# Reading a minibinder's interface with an Anaerococcus DUF3842 protein

An arginine sits at the centre of this site on a DUF3842 family protein from Anaerococcus, offering both its backbone and its side chain for hydrogen bonds. A 94-residue minibinder pairs with the strand that carries it and reaches the surrounding helices and loops. All structures and binding outcomes here are computed predictions, not measurements.

Target sequence: MKIVVIDGQGGSIGASLVSKIKKENLDALVYGLGTNYFSSKAMKKAGADIIATGENAIVVNVKDCDYILGTTGIVITNSLHGEISKKIAKAIGKSEATRILIPFDCCKTLIVSKEKPSIEELLDEAVSVLVNLAKEKGPNLSPDLCK

Starting binder: GYIFELVGEEPLSDDSEVEVYDKDSGRLVGVAFVDVDEENGKARLYANPIEVVSPNILVIFPTFVLELDLDDIDATSPEFVQFFYDVVRDYLDQ

This is the structural model for those sequences.
Amino acid sequence: MKIVVIDGQGGSIGASLVSKIKKENLDALVYGLGTNYFSSKAMKKAGADIIATGENAIVVNVKDCDYILGTTGIVITNSLHGEISKKIAKAIGKSEATRILIPFDCCKTLIVSKEKPSIEELLDEAVSVLVNLAKEKGPNLSPDLCK
Amino acid sequence: GYIFELVGEEPLSDDSEVEVYDKDSGRLVGVAFVDVDEENGKARLYANPIEVVSPNILVIFPTFVLELDLDDIDATSPEFVQFFYDVVRDYLDQ
Repeated sequence: MKIVVIDGQGGSIGASLVSKIKKENLDALVYGLGTNYFSSKAMKKAGADIIATGENAIVVNVKDCDYILGTTGIVITNSLHGEISKKIAKAIGKSEATRILIPFDCCKTLIVSKEKPSIEELLDEAVSVLVNLAKEKGPNLSPDLCK
Repeated sequence: GYIFELVGEEPLSDDSEVEVYDKDSGRLVGVAFVDVDEENGKARLYANPIEVVSPNILVIFPTFVLELDLDDIDATSPEFVQFFYDVVRDYLDQ
């Protein structure tokens, strides 16, 4: 199983995601893909199995992964202060991977809770979603198991 | 129903993205776009349904893709825009 974490800027959210994913001990390779070297280096320090930096690295590595994690910004052209290029956003949008996104500065409909969760709670929630989906798609993904 | 909001220029192009909202709730329920491959004479319609899981986390499931020959349609026409919205609507209603 190949899990891709994408981040830019300082890489703090990506690094936290990588650290939390690695603690789950999934049978997976975790890729830390940064729009810049600071973000990919932060993910390496957090325990990513493989890191790479830049537009082409992201475009190539999202084609053959099972999961993509990051903020909602990674699917929006020119987000992260321009660090998300059109090529990056389209490559993520064309990917067959399941994309698990943490909403930052999203429209009000994505933040429907009366209590605004902390960033730490959002990161934990995203990793919980990943683990649950990975269990559903593991060795027991046969349609006959739903009967 | 749905509300389709074009983000970008009026005619659909490789630069265009369409946000799809549920009319009653105002929630974002999909993102769609067109990839035009003039060299191979193809247009590909992509639709990404969006589901809010675990109140605060967005999941975008694997993409729906419809491939068309450019000889069959004008990808920049208003008729194609309506056809595209109809295809996305039908997929999201599944």

Every change is in the binder, and each variant is compared with its parent, the best design so far.

## Leu58→Asp, Phe61→Pro, Gln82→Glu

Q: Leu58 rests on target Thr72 and Leu110, Phe61 lies against target Thr98, and Gln82 has no lasting contact. Does changing all three gain or lose predicted affinity?

A: Neither; it is about unchanged, and the parent stays. The packing disappears, but backbone hydrogen bonds to target Leu101 and Arg99 survive, suggesting that positions 58 and 61 contribute mainly through their backbones.

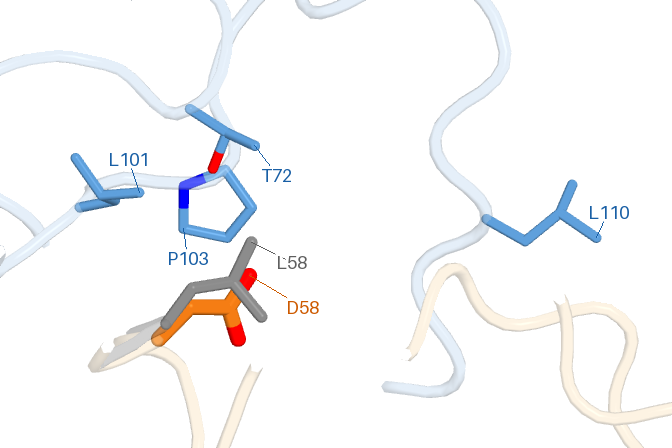
Leu58→Asp near target Thr72, Leu101 and Leu110, with the old side chain gray, the new one orange and target residues blue. Only one of the repeated predictions is pictured each time, with dashes for its possible hydrogen bonds; some don't hold up in repeat predictions, and the text doesn't count them.

## Arg27→Leu, Ile57→Val, Thr63→Tyr

Q: Arg27 grazes target Thr109, Ile57 nestles among target Ile102, Leu122, Glu125, Ala126 and Val129, and Thr63 hydrogen-bonds to target Gly93 and Arg99. Is the variant predicted to be stronger, weaker or no different?

A: No real difference. Val57 keeps only Glu125 and Ala126, Tyr63 trades its bonds for packing on target Lys94 and Ser95, and Leu27 meets target Ile111 and Val112. Gains and losses may cancel.

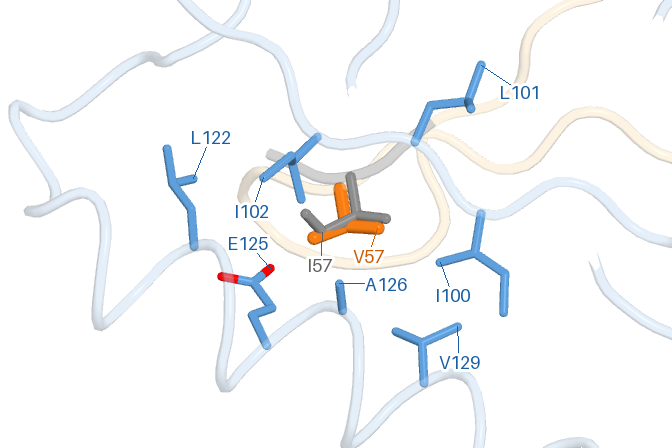
Ile57→Val among target Ile102, Leu122, Glu125, Ala126 and Val129.

## Asp35→Gln, Val52→Tyr, Asn56→His

Q: Asp35 forms salt bridges with target Lys90 and Lys94. Asn56 hydrogen-bonds to target Glu125 and touches Pro117 and Leu122, while Val52 has no steady partner. Would this variant be expected to outcompete the parent?

A: No, plausibly it would lose. Its placement on the target is too uncertain to read contacts from. Disturbing two polar anchors is one possible cause.

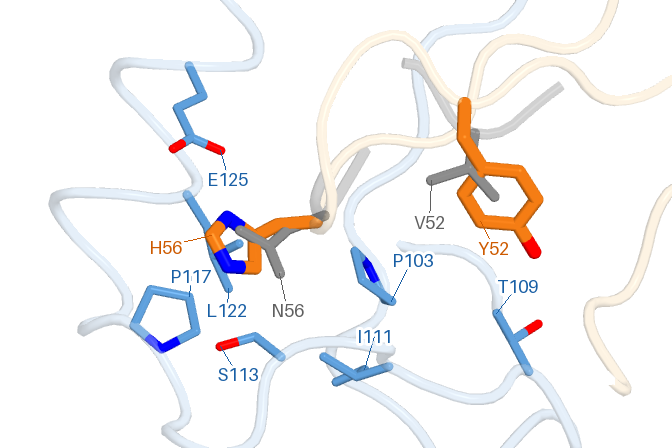
Asn56→His and Val52→Tyr, with target Pro117, Leu122 and Glu125.

## Glu17→Gln

Q: Glu17, on the binder's second strand, only brushes target Val75 and Thr77. If it becomes glutamine, does predicted binding suffer?

A: No, it improves greatly, and this variant becomes the parent. Gln17 hydrogen-bonds to the backbone of both residues and to the Thr77 side chain. Its amide can donate hydrogen bonds where a carboxylate only accepts them, which probably suits this target loop.

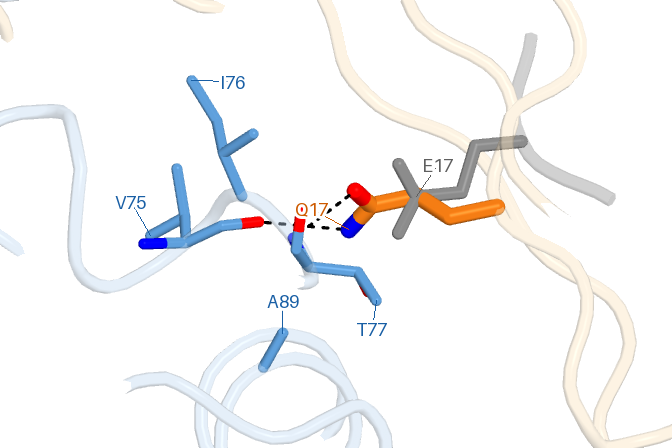
Glu17→Gln beside target Val75, Ile76 and Thr77.

## Asp35→Leu, Leu58→Tyr, Phe61→Ile

Q: Asp35 bridges target Lys90 and Lys94, Leu58 pairs with the backbone of target Leu101, and Phe61 touches target Thr98. Do these changes make the modelled association less stable?

A: Yes, much less stable. Leu35 loses both salt bridges and Ile61 leaves Thr98, although Tyr58 reaches target Thr72 and Pro103. Since positions 58 and 61 tolerate the earlier replacements, the missing charge is the likeliest cause.

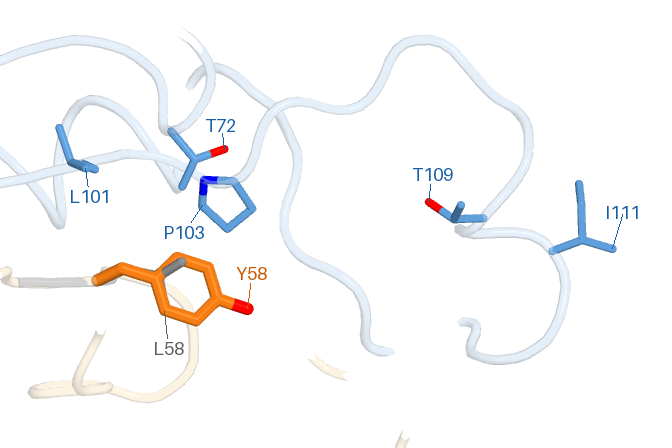
Leu58→Tyr near target Thr72, Leu101 and Pro103.

## Asp15→Gly, Glu19→Leu, Phe61→Arg

Q: Asp15 forms a salt bridge with target Lys86, Glu19 skims target Ile76, and Phe61 rests on target Thr98. With all three replaced, is predicted binding increased, decreased or unchanged?

A: Increased, and all three carry forward. Leu19 settles against Ile76, and Arg61 keeps only the backbone bond to target Arg99. Gly15 gives up the salt bridge, but binder Ser13 and Asp14 now hydrogen-bond to Lys86. The new hydrophobic contact may help, though no change is tested alone.

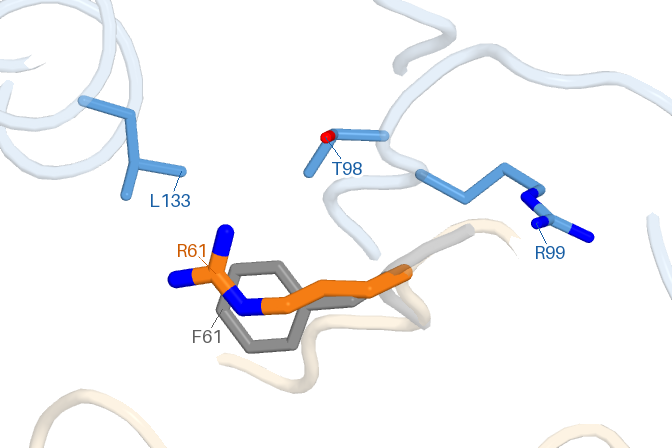
Phe61→Arg near target Thr98, Arg99 and Leu133.

## Phe33→Trp, Asn48→Ala, Val59→Thr

Q: Phe33 covers target Lys90, Gly93 and Lys94, Asn48 hydrogen-bonds to target Arg99, and Val59 lightly touches the target strand. Is the predicted result a stronger binder, a weaker one or no change?

A: A weaker binder. Trp33 keeps the same partners and Thr59 bonds to the Arg99 backbone, but Ala48 loses contact. Binder Ile60 also loses its strand pairing and its hold on target Leu101, so a disturbed strand may be responsible.

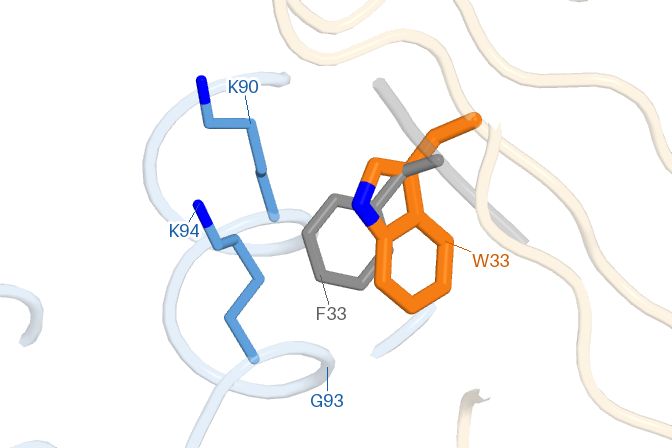
Phe33→Trp against target Lys90, Gly93 and Lys94.

## Val34→Tyr, Ile57→Val, Ile60→Asp

Q: Val34 grazes target Lys90, Ile57 sits between target Ile102 and the Glu125 helix, and Ile60 lies across target Arg99 and Leu101. Would the variant be expected to outcompete its parent?

A: No, plausibly it would lose by a wide margin. Tyr34 has no steady contact, Val57 falls short of Ile102, and Asp60 exchanges Leu101 for a salt bridge with Arg99. Thinner hydrophobic packing probably outweighs the new charge pair.

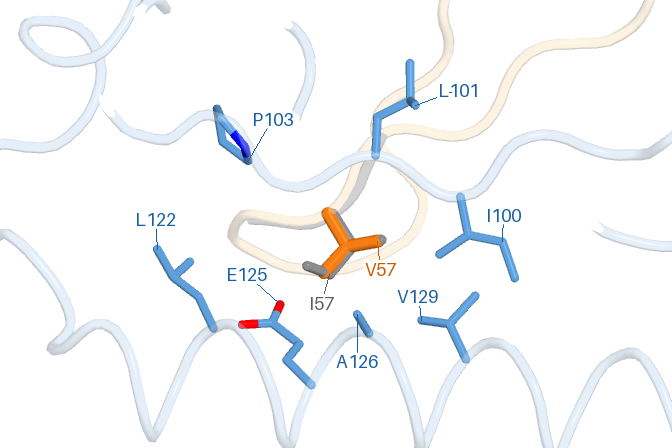
Ile57→Val near target Glu125, Ala126 and Val129.

## Gly15→Glu, Gln17→Ile, Ile60→Tyr

Q: Gly15 scarcely reaches target Lys86 and Lys90, Gln17 bonds to target Val75 and Thr77, and Ile60 covers target Arg99 and Leu101. Would predicted binding suffer from these changes?

A: Yes, severely, and the binder shifts position. Glu15 touches Thr77 and Lys86, and Tyr60 keeps its partners. Ile17 still meets target Ile76 but cannot make the amide's hydrogen bonds, which likely explains part of the loss.

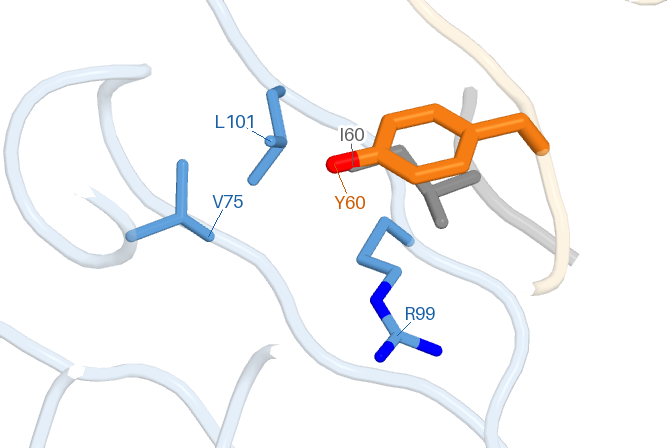
Ile60→Tyr near target Val75, Arg99 and Leu101.

## Asp14→Ala, Leu28→Glu, Val31→Met

Q: Asp14 makes a salt bridge with target Lys90 and a backbone hydrogen bond to Lys86. Leu28 brushes target Thr72 and Ile76, and Val31 brushes target Val75. Does replacing them destabilize the modelled complex?

A: Yes, greatly. Glu28 reaches target Thr109 and Met31 leans on Val75, but Ala14 loses both bonds and binder Leu19 leaves Ile76. These losses may loosen this whole side of the interface.

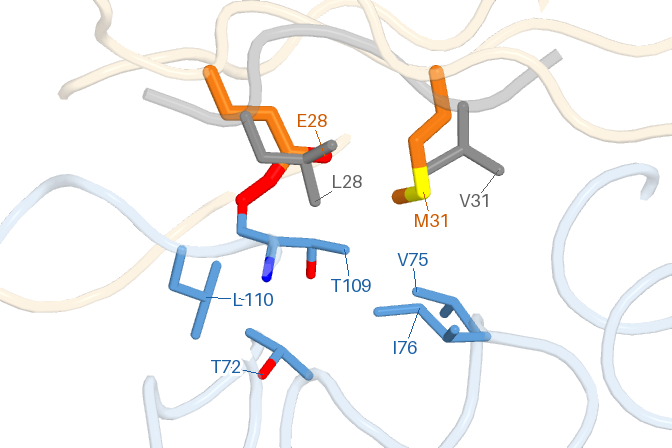
Leu28→Glu and Val31→Met near target Val75, Ile76 and Thr109.

## Phe33→Asp, Asn56→Leu, Pro62→Val

Q: Phe33 lies on the target's Lys90 helix, Asn56 bonds to target Glu125, and Pro62 touches target Glu96 and Ala97. Is the variant's predicted binding increased, decreased or unchanged?

A: Decreased. Asp33 touches only Lys90, Leu56 keeps target Pro117 and Leu122 but releases Glu125, and Val62 has no steady partner. Any of these losses could contribute.

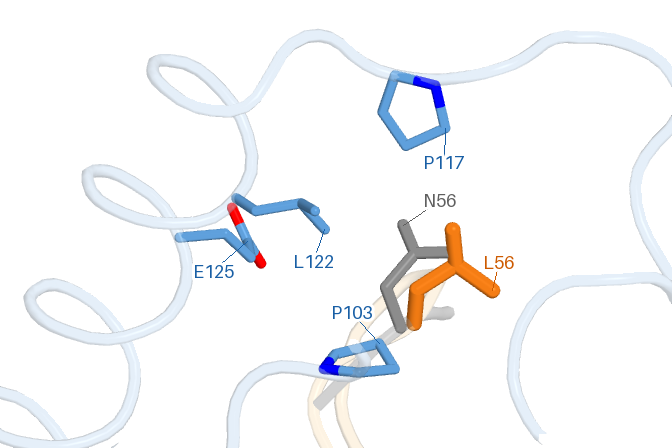
Asn56→Leu near target Pro117, Leu122 and Glu125.

## Phe33→Leu

Q: The Phe33 ring spans target Lys90, Gly93 and Lys94. Is leucine predicted to give a stronger binder, a weaker one or no change?

A: Essentially no change, so the parent stays. Leu33 covers the same three residues. Glycine leaves an open patch on a helix, and a sizeable hydrophobic side chain apparently fills it without needing a ring.

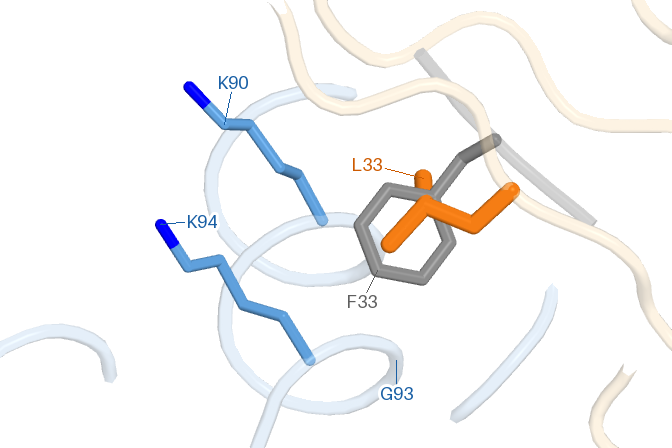
Phe33→Leu against target Lys90, Gly93 and Lys94.

## Ile60→Asp

Q: Ile60, on the binder's pairing strand, rests against target Arg99 and Leu101. With aspartate as the only change, would the variant be expected to outcompete the parent?

A: No, plausibly it would lose, though by less than when Val34→Tyr and Ile57→Val accompany it. Asp60 keeps the backbone pairing and gains a salt bridge with Arg99, but leaves Leu101. Stripping water from a carboxylate is costly, and the bridge probably cannot repay both that and the lost packing.

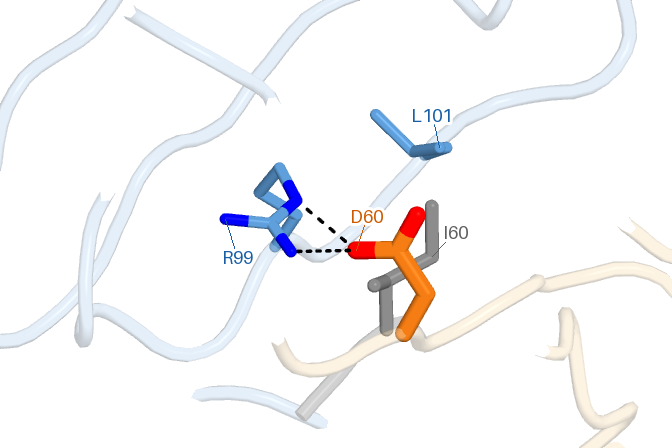
Ile60→Asp beside target Arg99 and Leu101.

## Val20→Ile, Pro62→Glu, Leu68→Phe

Q: Pro62 touches target Glu96 and Ala97, while strand residues Val20 and Leu68 have no steady target contact. Would predicted binding suffer from these changes?

A: No, it holds steady, and the parent is kept. Glu62 only grazes target Arg99, and the other two still make no lasting contact. The proline's packing seems dispensable.

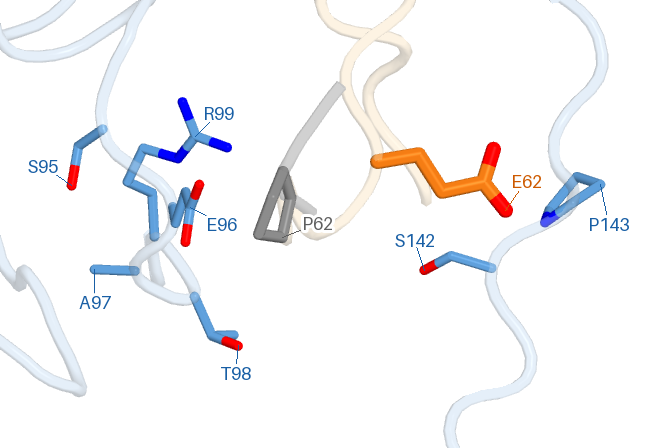
Pro62→Glu near target Glu96, Ala97 and Arg99.

## Val52→Gln, Pro62→Glu, Ala75→Leu

Q: Pro62 again starts against target Glu96 and Ala97, and binder Val52 and Ala75 have no steady target partner. Does this combination make the modelled association less stable?

A: No, it becomes more stable, and this variant is the new parent. Gln52 and Leu75 stay out of steady contact, and Glu62 skims target Arg99. Elsewhere, binder Asp35, Asn48 and Val59 gain packing on target Lys90, Gly93 and Ile100, respectively. The changed residues' own contacts do not explain the gain.

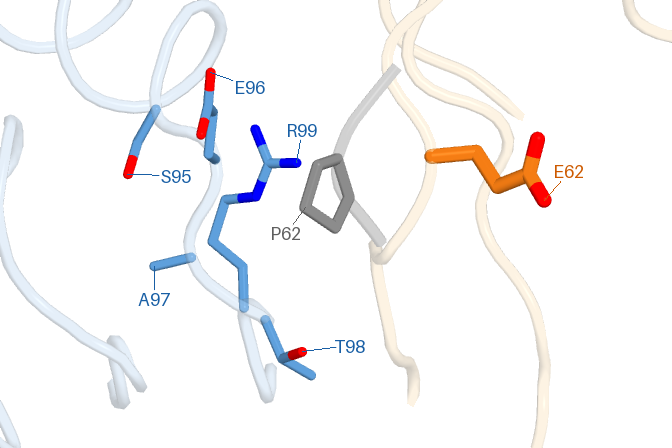
Pro62→Glu beside the target stretch from Ser95 to Arg99.

## Pro55→Arg, Asn56→Lys, Ile60→Glu

Q: Pro55 brushes target Ser113 and Glu125, Asn56 bonds to that glutamate, and Ile60 covers target Arg99 and Leu101. With charges at all three positions, is predicted binding increased, decreased or unchanged?

A: Decreased. Arg55 hardly reaches Glu125, and Lys56 loses the hydrogen bonds to it. Glu60 bridges to Arg99 and touches target Val75 but leaves Leu101. Opposite charge seems a poor substitute for close fit.

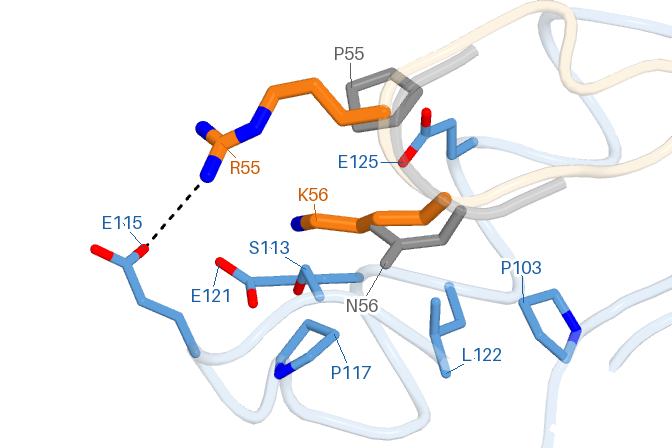
Asn56→Lys and Pro55→Arg near target Pro117, Leu122 and Glu125.

## Asp14→Glu, Ile57→Val, Val59→Ile

Q: Asp14 engages target Lys86 and Lys90, Ile57 touches target Ile102 and the Glu125 helix, and Val59 rests on target Ile100. Does this variant gain or lose predicted affinity?

A: Neither, so the parent stays. Glu14 keeps the backbone bond to Lys86 without the Lys90 bridge, Val57 keeps the helix without Ile102, and Ile59 moves to target Thr98. The lost contacts appear not to be essential.

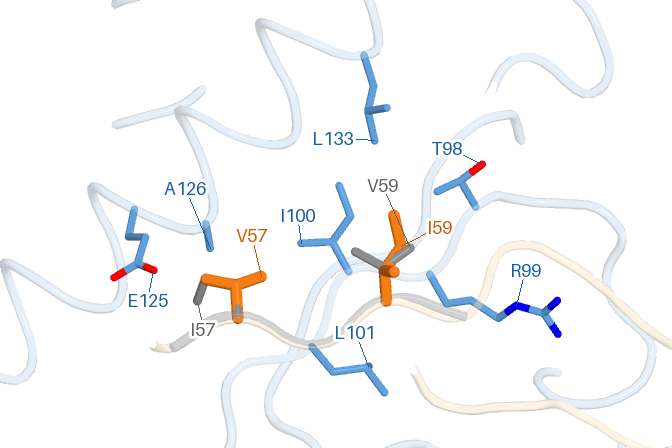
Ile57→Val and Val59→Ile near target Thr98, Ile100, Glu125 and Ala126.

## What this target wants from a binder

The best design carries Asp15→Gly, Glu17→Gln, Glu19→Leu, Val52→Gln, Phe61→Arg, Pro62→Glu and Ala75→Leu. It is predicted to bind far better than the start, with a confidently modelled interface.

Final binder: GYIFELVGEEPLSDGSQVLVYDKDSGRLVGVAFVDVDEENGKARLYANPIEQVSPNILVIRETFVLELDLDDIDLTSPEFVQFFYDVVRDYLDQ

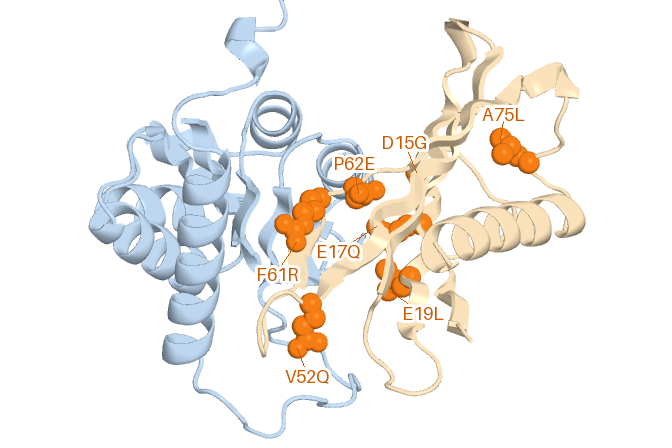
The final complex, with the target pale blue, the binder pale orange and side chains that differ from the start as orange spheres.

The predictions favor a binder strand whose positions 58 and 60 pair with the backbone of target Leu101 and Arg99, with hydrophobic isoleucine at 60. They favor an amide at binder position 17 for the target's Val75–Thr77 loop, the clearest single gain.

Evidence from combined changes supports leucine at 19 against target Ile76, aspartate at 35 between target Lys90 and Lys94, asparagine at 56 for target Glu125, and an acidic residue at 14. Position 33 accepts phenylalanine or leucine over target Gly93, position 57 appears to accept isoleucine or valine, and the side chains at 58, 61 and 62 look more forgiving.

The predictions argue against an acidic residue at 60, even though it forms a salt bridge with target Arg99. They also disfavor the variants that replace the polar groups at 14, 17, 35 or 56 with hydrocarbon side chains.